How can a small helical protein grip a surface where oily side chains lie among charged groups and polar loops? Covering hydrocarbon is generally favorable, but a polar group that loses its water needs a new partner. The target posing this problem was a bacterial protein of the pyridoxamine 5'-phosphate oxidase family. The structures here were modeled rather than measured, so every effect on binding should be read as a prediction.

Target sequence: MSVLEQLNMLLDGQPVASLAVLEQGSPAVSLVPFVVQRDPLRFAIVISDLSAHTQALRADPRAALLIHEPPTPGDPRSNHALSRVMVSGEAQFLSREEAQAQGFEALYRAKYEIAEMILGLADFHFCQIVPKTGSFIQGFGHAFRLRGPNLDQLEHLGRA

Starting binder, a 63-residue minibinder: SDREFEMIIAMIDNLMGHLNEGERERVKELRREWADNPNDPEVRRRVLRELRDILREVKERAR

Folding the sequences together gives this model.
């Protein structure tokens, strides 16, 4: 399996990402569901006005996502070798019409069984993260900088 | 599925300040039941259903 295939399996396979935002200038982190669209690469999250990160992103759109493989059950050493992708970029809130036209609602329905319940509520917002920079670490293996509009141009940085 | 569980738990965690004490305790119990019954589809299905109900109630009552 190529490095790029491993990266894509991670992006497509994980149920949640760690989201970093700026709350009144201070870093804050939370877990969010997300979907991935390519050509160009976009991440979309579905968030609530009840959540602090929603208000933070409205005030300051700078964001980062960490997506990592889960640890192996019963093997605590796996916690030190998780393959992971880190992406920094900016958030853009979408209207429900824009999210539908972009295809994010369809991706959300395909990924999560709960999607119909969430999309039927008044309090949901799609927010896309437009990536600017990225990196990928293969467990104990190698580290890469990710480049290009799909973050699929890999620059080897060294062994992790 | 594990995907649905992780997703719903993440959403509930982001709304934790809006849960009442009974709901917070119930979420803790449901997390334990999930962890303790990895091969019991009936328990896992019930856990997901109850978590979805908590999430819906919190979001509906806050509007």
């Amino acid at each position: 399996m190529s490095v790029l295939e491993q990266l894509n399996m991670l992006l497509d396979g994980q149920p949640v990402a760690s989201l970093a935002v700026l709350e009144q200038g201070s870093p804050a982190v939370s877990l969010v569901p997300f979907v991935v669209q390519r050509d160009p690469l976009r991440f979309a999250i579905v968030i609530s006005d009840l959540s602090a990160h929603t208000q933070a992103l409205r005030a300051d759109p700078r964001a980062a996502l960490l997506i990592h493989e889960p640890p192996t059950p019963g093997d605590p050493r796996s916690n030190h070798a998780l393959s992971r992708v880190m992406v920094s970029g900016e958030a853009q809130f979408l209207s429900r019409e824009e999210a539908q036209a972009q295809g994010f609602e369809a991706l959300y329905r395909a990924k999560y069984e709960i999607a119909e319940m969430i999309l039927g509520l008044a309090d949901f917002h799609f927010c896309q993260i437009v990536p600017k920079t990225g990196s990928f670490i293969q467990g104990f293996g190698h580290a890469f900088r990710l480049r290009g509009p799909n973050l699929d141009q890999l620059e080897h940085l060294g062994r992790a | 599925s594990d995907r649905e569980f992780e997703m719903i738990i993440a959403m509930i965690d982001n709304l934790m300040g809006h849960l009442n004490e009974g709901e917070r305790e119930r979420v803790k119990e449901l997390r334990r039941e999930w962890a303790d019954n990895p091969n019991d589809p009936e328990v896992r299905r019930r856990v997901l259903r109850e978590l979805r109900d908590i999430l819906r109630e919190v979001k509906e009552r806050a509007r």

The binder's first helix lay along the target's Pro15, Leu31, Pro33, Tyr112, Ile114 and Ile118, while its third helix reached Met117, Leu121 and Asp123. Both met the target's Leu50. Each mutant was built from the best design so far and compared with it. Changes always refer to binder residues.

The first mutant changed glutamate 4 to methionine and arginine 56 to asparagine, and its predicted affinity was lower. Glu4, in the first helix, had hydrogen-bonded to the backbone of the target's Glu113 and Ile114, which methionine's side chain could not do. In the third helix, Asn56 only grazed the target's Met117, and Lys59 lost its salt bridge to the target's Asp123. Any of these losses could have mattered, and the starting design stayed.

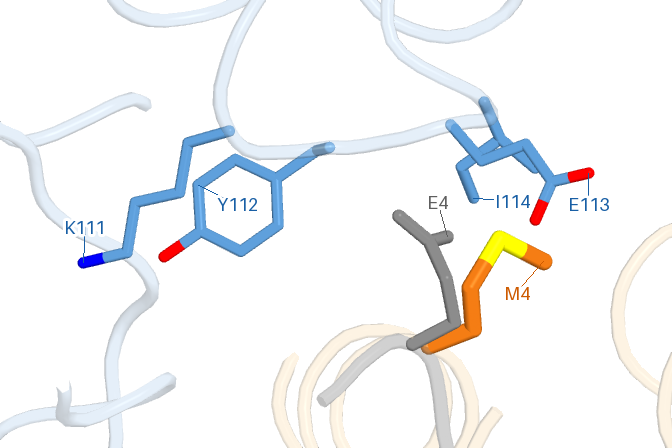
Glutamate 4 to methionine, with the old side chain gray, the new one orange, and target residues Lys111 to Ile114 blue. In every panel, a dashed line is a polar contact in that particular model; the text counts only contacts that most of the models share.

Changing only glutamate 4 to aspartate gave a higher predicted affinity, and this became the best design so far. Asp4 kept the backbone hydrogen bonds and still sat near the like charge of the target's Glu113. Its shorter side chain may have let the helix settle differently, since the binder's Met7 and Ile8 now reached the target's Ile118.

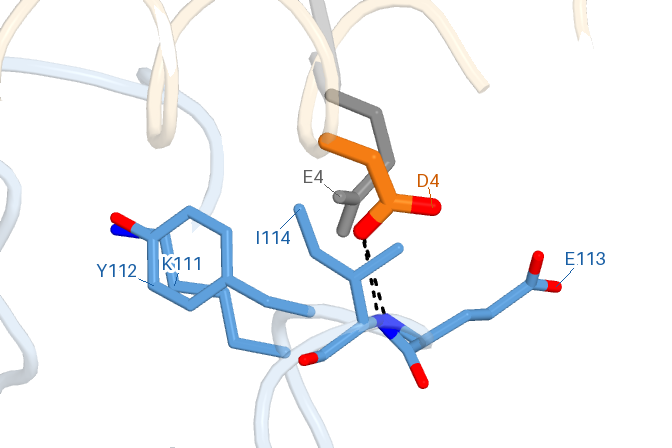
Glutamate 4 to aspartate, beside the target's Tyr112, Glu113 and Ile114.

Next came methionine 11 to tyrosine, arginine 56 to methionine and lysine 59 to arginine. The mutant was expected to be a stronger binder, and all three were carried forward. Tyr11, midway along the first helix, kept methionine's contacts with the target's Pro33, Ile118 and Phe124, and added hydrogen bonds to Tyr108 and the backbone of Val46. A ring tipped with a hydroxyl plausibly suited this oily pocket with polar partners. Met56 covered the target's Met117 as well as Leu121. Arg59 gave up lysine's hydrogen bonds but kept the Asp123 salt bridge and lay against the target's Leu50 and Leu121. The credit could not be divided among them.

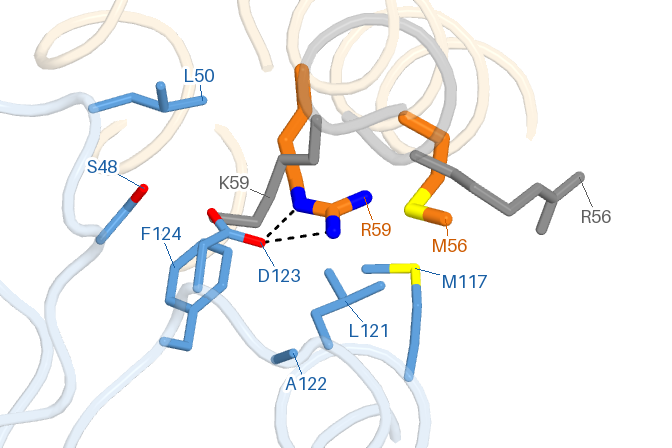
Lysine 59 to arginine and arginine 56 to methionine, with the target's Leu50, Met117, Leu121 and Asp123.

With arginine 3 to threonine and methionine 7 to alanine, predicted affinity was higher, and both changes stayed. Thr3 lost arginine's hydrogen bond to the target's Lys111 backbone but still touched Pro15 and Tyr112. Ala7 retained the target's Pro33 and Tyr112 while releasing Tyr108, Ile114 and Ile118, and the binder's Tyr11 picked up Ile114. Smaller side chains may have eased the fit, though the contacts alone did not explain the gain.

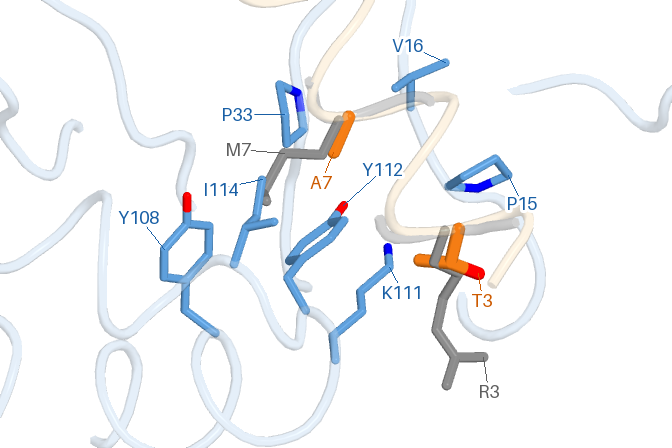
Methionine 7 to alanine and arginine 3 to threonine, near the target's Pro15, Pro33 and Tyr112.

Arginine 24 to lysine, alanine 62 to glycine and arginine 63 to glutamine left predicted affinity about the same and were not kept. Position 24, in the second helix, had no lasting contact with the target. Gly62 loosened a contact with the target's Leu50, while the terminal Gln63 hydrogen-bonded to Asp123. These effects may have been small or may have canceled.

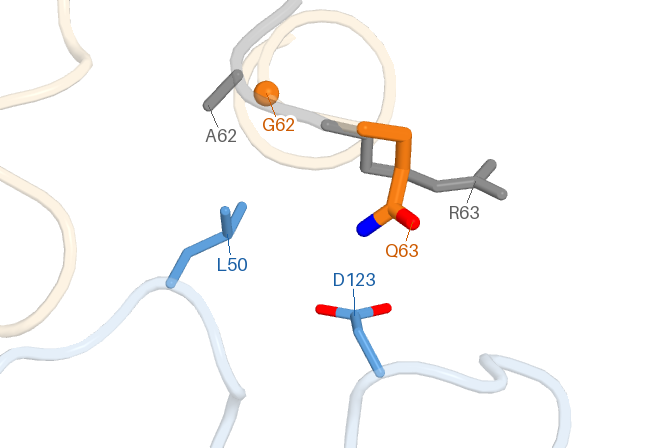
Arginine 63 to glutamine and alanine 62 to glycine, by the target's Leu50 and Asp123.

Glutamate 6 to alanine was expected to bind about as strongly, so Glu6 remained. Either side chain rested against the target's Pro15, suggesting that the carboxylate contributed little.

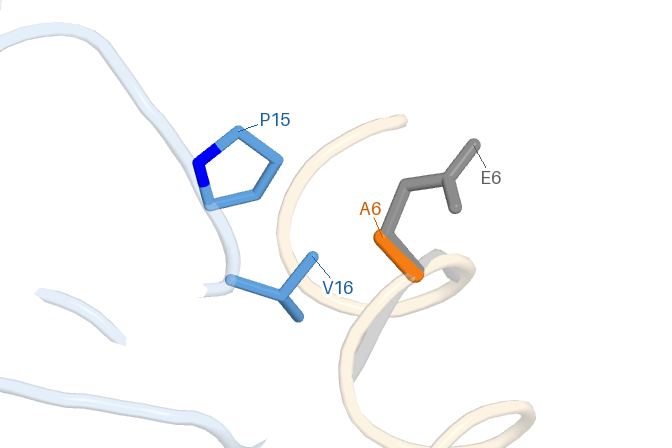
Glutamate 6 to alanine, next to the target's Pro15 and Val16.

Pairing glutamate 6 to aspartate with arginine 52 to threonine also left predicted affinity essentially unchanged, and neither was adopted. Asp6 still met the target's Pro15, and Thr52, in the third helix, still met Met117. Neither contact seemed to need a long side chain.

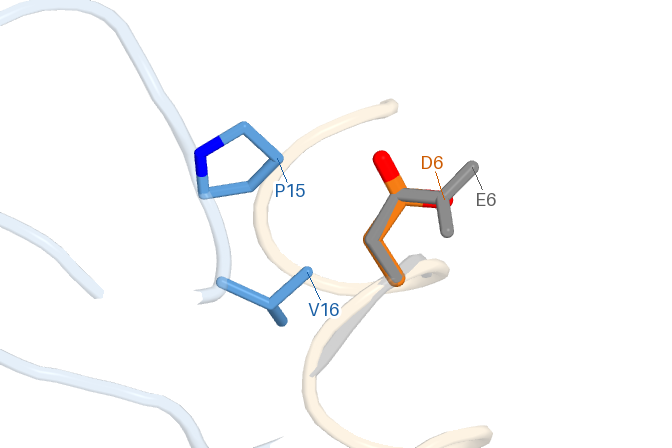
Glutamate 6 to aspartate, next to the target's Pro15 and Val16.

The mutant combining alanine 10 to leucine, tyrosine 11 to isoleucine and arginine 63 to methionine was expected to be a much weaker binder, and was discarded. Leu10 added the target's Val16 to its Leu31 contact, and Met63 lay against Leu50 and Asp123. Ile11, however, lost tyrosine's hydrogen bonds and its contacts with the target's Pro33 and Ile114. A short, nonpolar side chain probably served that pocket poorly, although the other changes could have contributed.

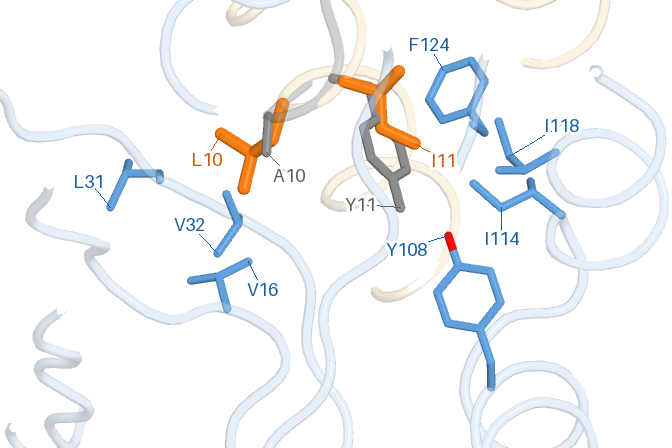
Tyrosine 11 to isoleucine and alanine 10 to leucine, among the target's Val16, Leu31, Tyr108, Ile118 and Phe124.

After aspartate 4 to methionine, tyrosine 11 to phenylalanine and methionine 56 to phenylalanine, predicted affinity was far lower, and the mutant was dropped. Phe11 kept most of the ring contacts but had no hydroxyl for the target's Val46 and Tyr108. Met4 lacked the backbone hydrogen bonds, and Phe56 lost the target's Leu121. Nonpolar contact apparently could not replace well-placed polar groups.

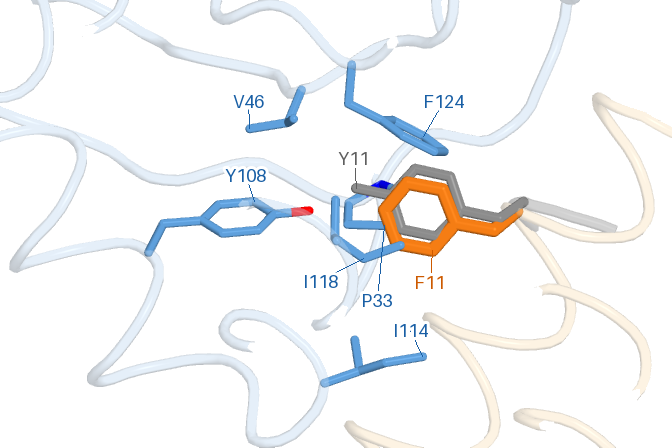
Tyrosine 11 to phenylalanine, among the target's Pro33, Val46, Tyr108 and Phe124.

Alanine 10 to glutamate, asparagine 14 to phenylalanine and leucine 55 to methionine gave a much lower predicted affinity and were set aside. Asn14, in the first helix, had hydrogen-bonded to the target's Leu31 backbone and, through its own backbone, to Ser51. Phe14 touched the target's Val32, Ser51 and His53 but made neither bond. Glu10 put a charge against the oily Leu31, another plausible cost. Met55 contacted the target's Met117, while the binder's Met56 let it go.

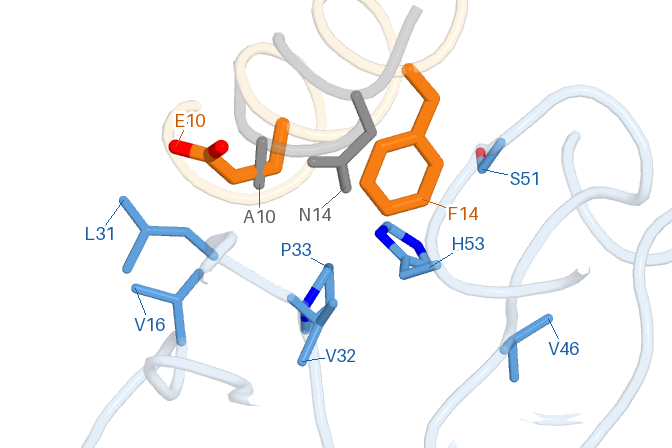
Asparagine 14 to phenylalanine and alanine 10 to glutamate, with the target's Leu31, Val32, Ser51 and His53.

A mutant carrying aspartate 4 to glutamate, alanine 10 to tyrosine and arginine 59 to tryptophan was expected to be a far weaker binder, and was not kept. Glu4 reversed an earlier gain. Trp59 spread across the target's Leu50, Leu121 and Phe124 but could not form the Asp123 salt bridge. Tyr10 gained a hydrogen bond to the target's His53, yet the binder's Asn14 lost its bond to the Leu31 backbone, perhaps displaced by the ring.

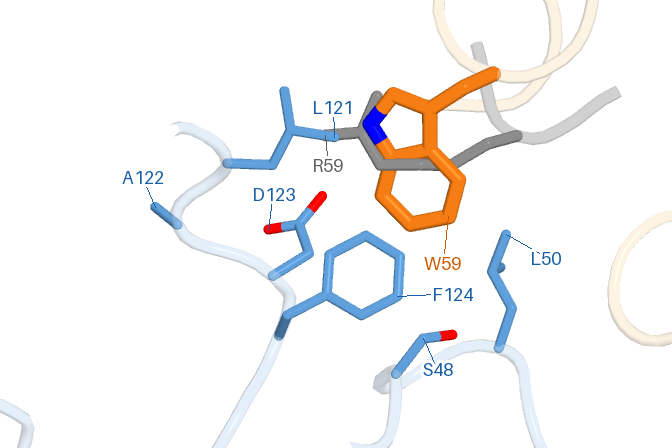
Arginine 59 to tryptophan, with the target's Leu50, Leu121, Asp123 and Phe124.

For tyrosine 11 to arginine, leucine 55 to alanine and alanine 62 to lysine, predicted affinity was much lower, so the best design so far stood. Arg11 preserved the hydrogen bonds to the target's Val46 and Tyr108, but lost Ile114 and brought a charge among Pro33, Ile118 and Phe124. Stripping water from that charge was probably costly. Ala55 lost leucine's faint target contacts and may have weakened the binder's own core, while Lys62 still met the target's Leu50.

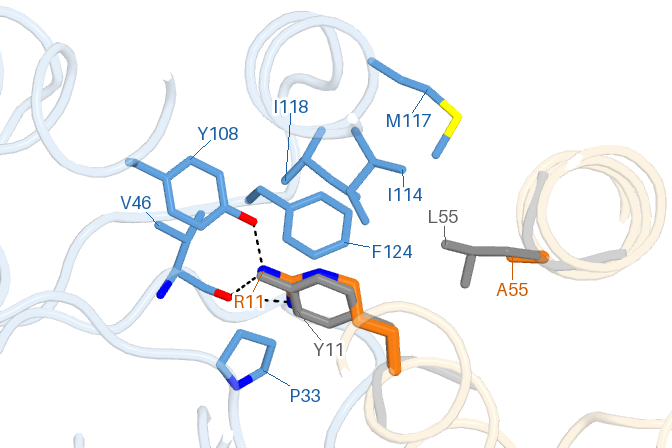
Tyrosine 11 to arginine and leucine 55 to alanine, near the target's Val46, Tyr108, Met117 and Ile118.

Asparagine 14 to arginine, arginine 52 to proline and arginine 59 to glutamine were expected to make a weaker binder, and were dropped. Arg14 touched the target's Ser30 and His53 without asparagine's hydrogen bonds. Gln59 traded the Asp123 salt bridge for a hydrogen bond to the target's Ser48. Pro52 only brushed the target's Met117 and, lacking an amide hydrogen, may have strained the third helix.

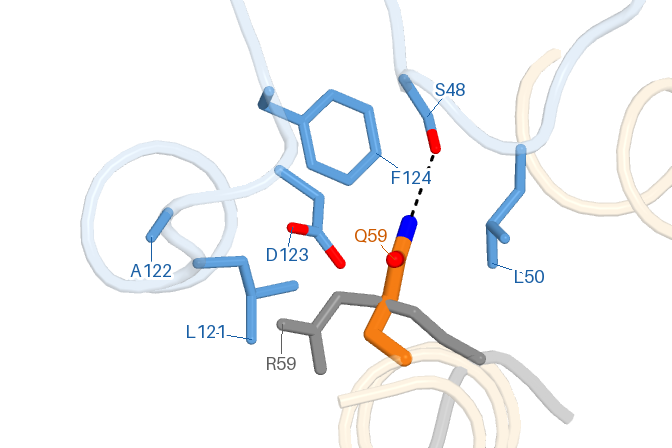
Arginine 59 to glutamine, with the target's Ser48, Leu121 and Asp123.

Predicted affinity hardly moved with arginine 52 to alanine, methionine 56 to arginine and arginine 63 to glutamine, and the mutant was passed over. Ala52 scarcely reached the target's Met117, Arg56 kept Met117 but lost Leu121, and Gln63 skimmed Asp123. This edge seemed tolerant, which hinted that Met56 had not driven the earlier gain.

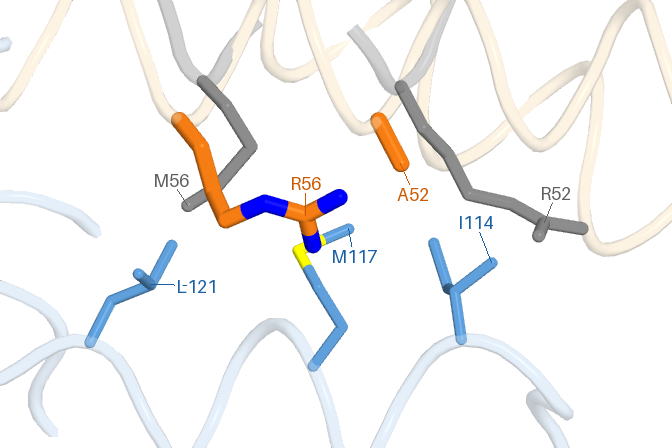
Methionine 56 to arginine and arginine 52 to alanine, beside the target's Ile114, Met117 and Leu121.

Arginine 46 to glutamate made no real difference to predicted affinity and was not retained. Neither residue at this third-helix position engaged the target, consistent with a charge reversal having so little effect.

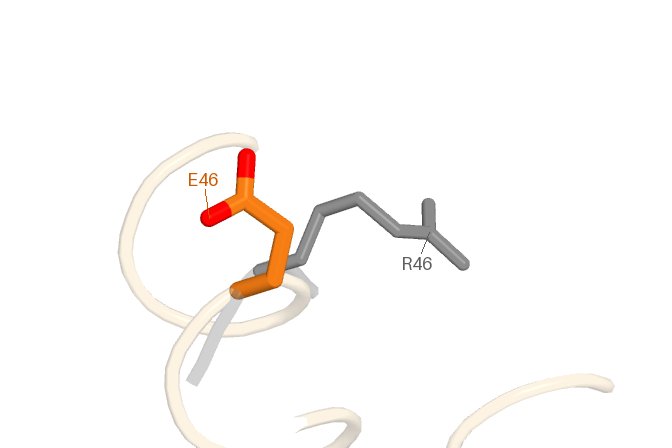
Arginine 46 to glutamate, with no target residue close enough to be drawn.

Methionine 16 to serine, glycine 17 to glutamine and arginine 63 to glutamine produced a higher predicted affinity, and all were kept. Position 16 stayed clear of the target, Gln17 grazed the target's Leu50, and Gln63 rested on it more firmly than arginine had. These contacts explained little, especially as Gln63 had appeared in earlier mutants without a gain. Replacing flexible glycine may have steadied the first helix, but no mutant isolated that change.

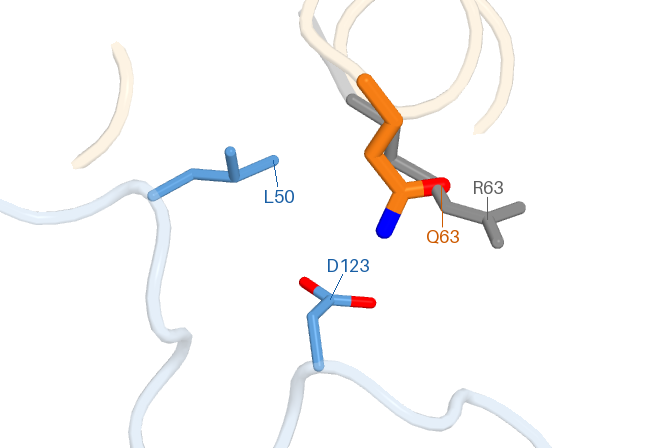
Arginine 63 to glutamine, beside the target's Leu50 and Asp123.

That last mutant was the best overall. Its interface was modeled with confidence, and its predicted affinity was far higher than that of the starting design.

Final binder: SDTDFEAIIAYIDNLSQHLNEGERERVKELRREWADNPNDPEVRRRVLRELRDILMEVRERAQ

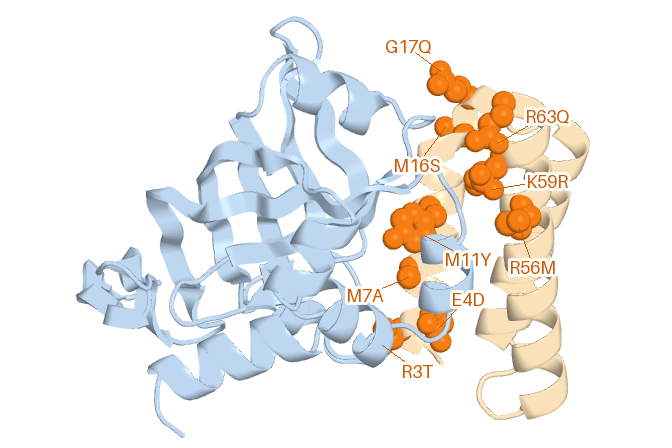
The final complex, with the target pale blue, the binder pale orange, and side chains that differ from the start as orange spheres.

For this target, the predictions favored nonpolar contact combined with well-placed polar groups. Binder positions 4, 11, 14 and 59 appeared to carry the interface, though only the preference for aspartate at position 4 was isolated. Asp4 offered a short acceptor to the target's Glu113 backbone. Tyr11 supplied an uncharged ring for Pro33, Ile114, Ile118 and Phe124, and a hydroxyl for Val46 and Tyr108. Asn14 gave the Leu31 backbone a compact amide, and Arg59 paired with Asp123 while covering Leu50 and Leu121. Small residues were favored at positions 3, 7 and 10, whereas positions 6, 46, 52 and 56 allowed more freedom. The predictions argued against trading the polar anchors for purely oily side chains, placing charge in the pocket at position 11, crowding position 10, or giving up the salt bridge at position 59.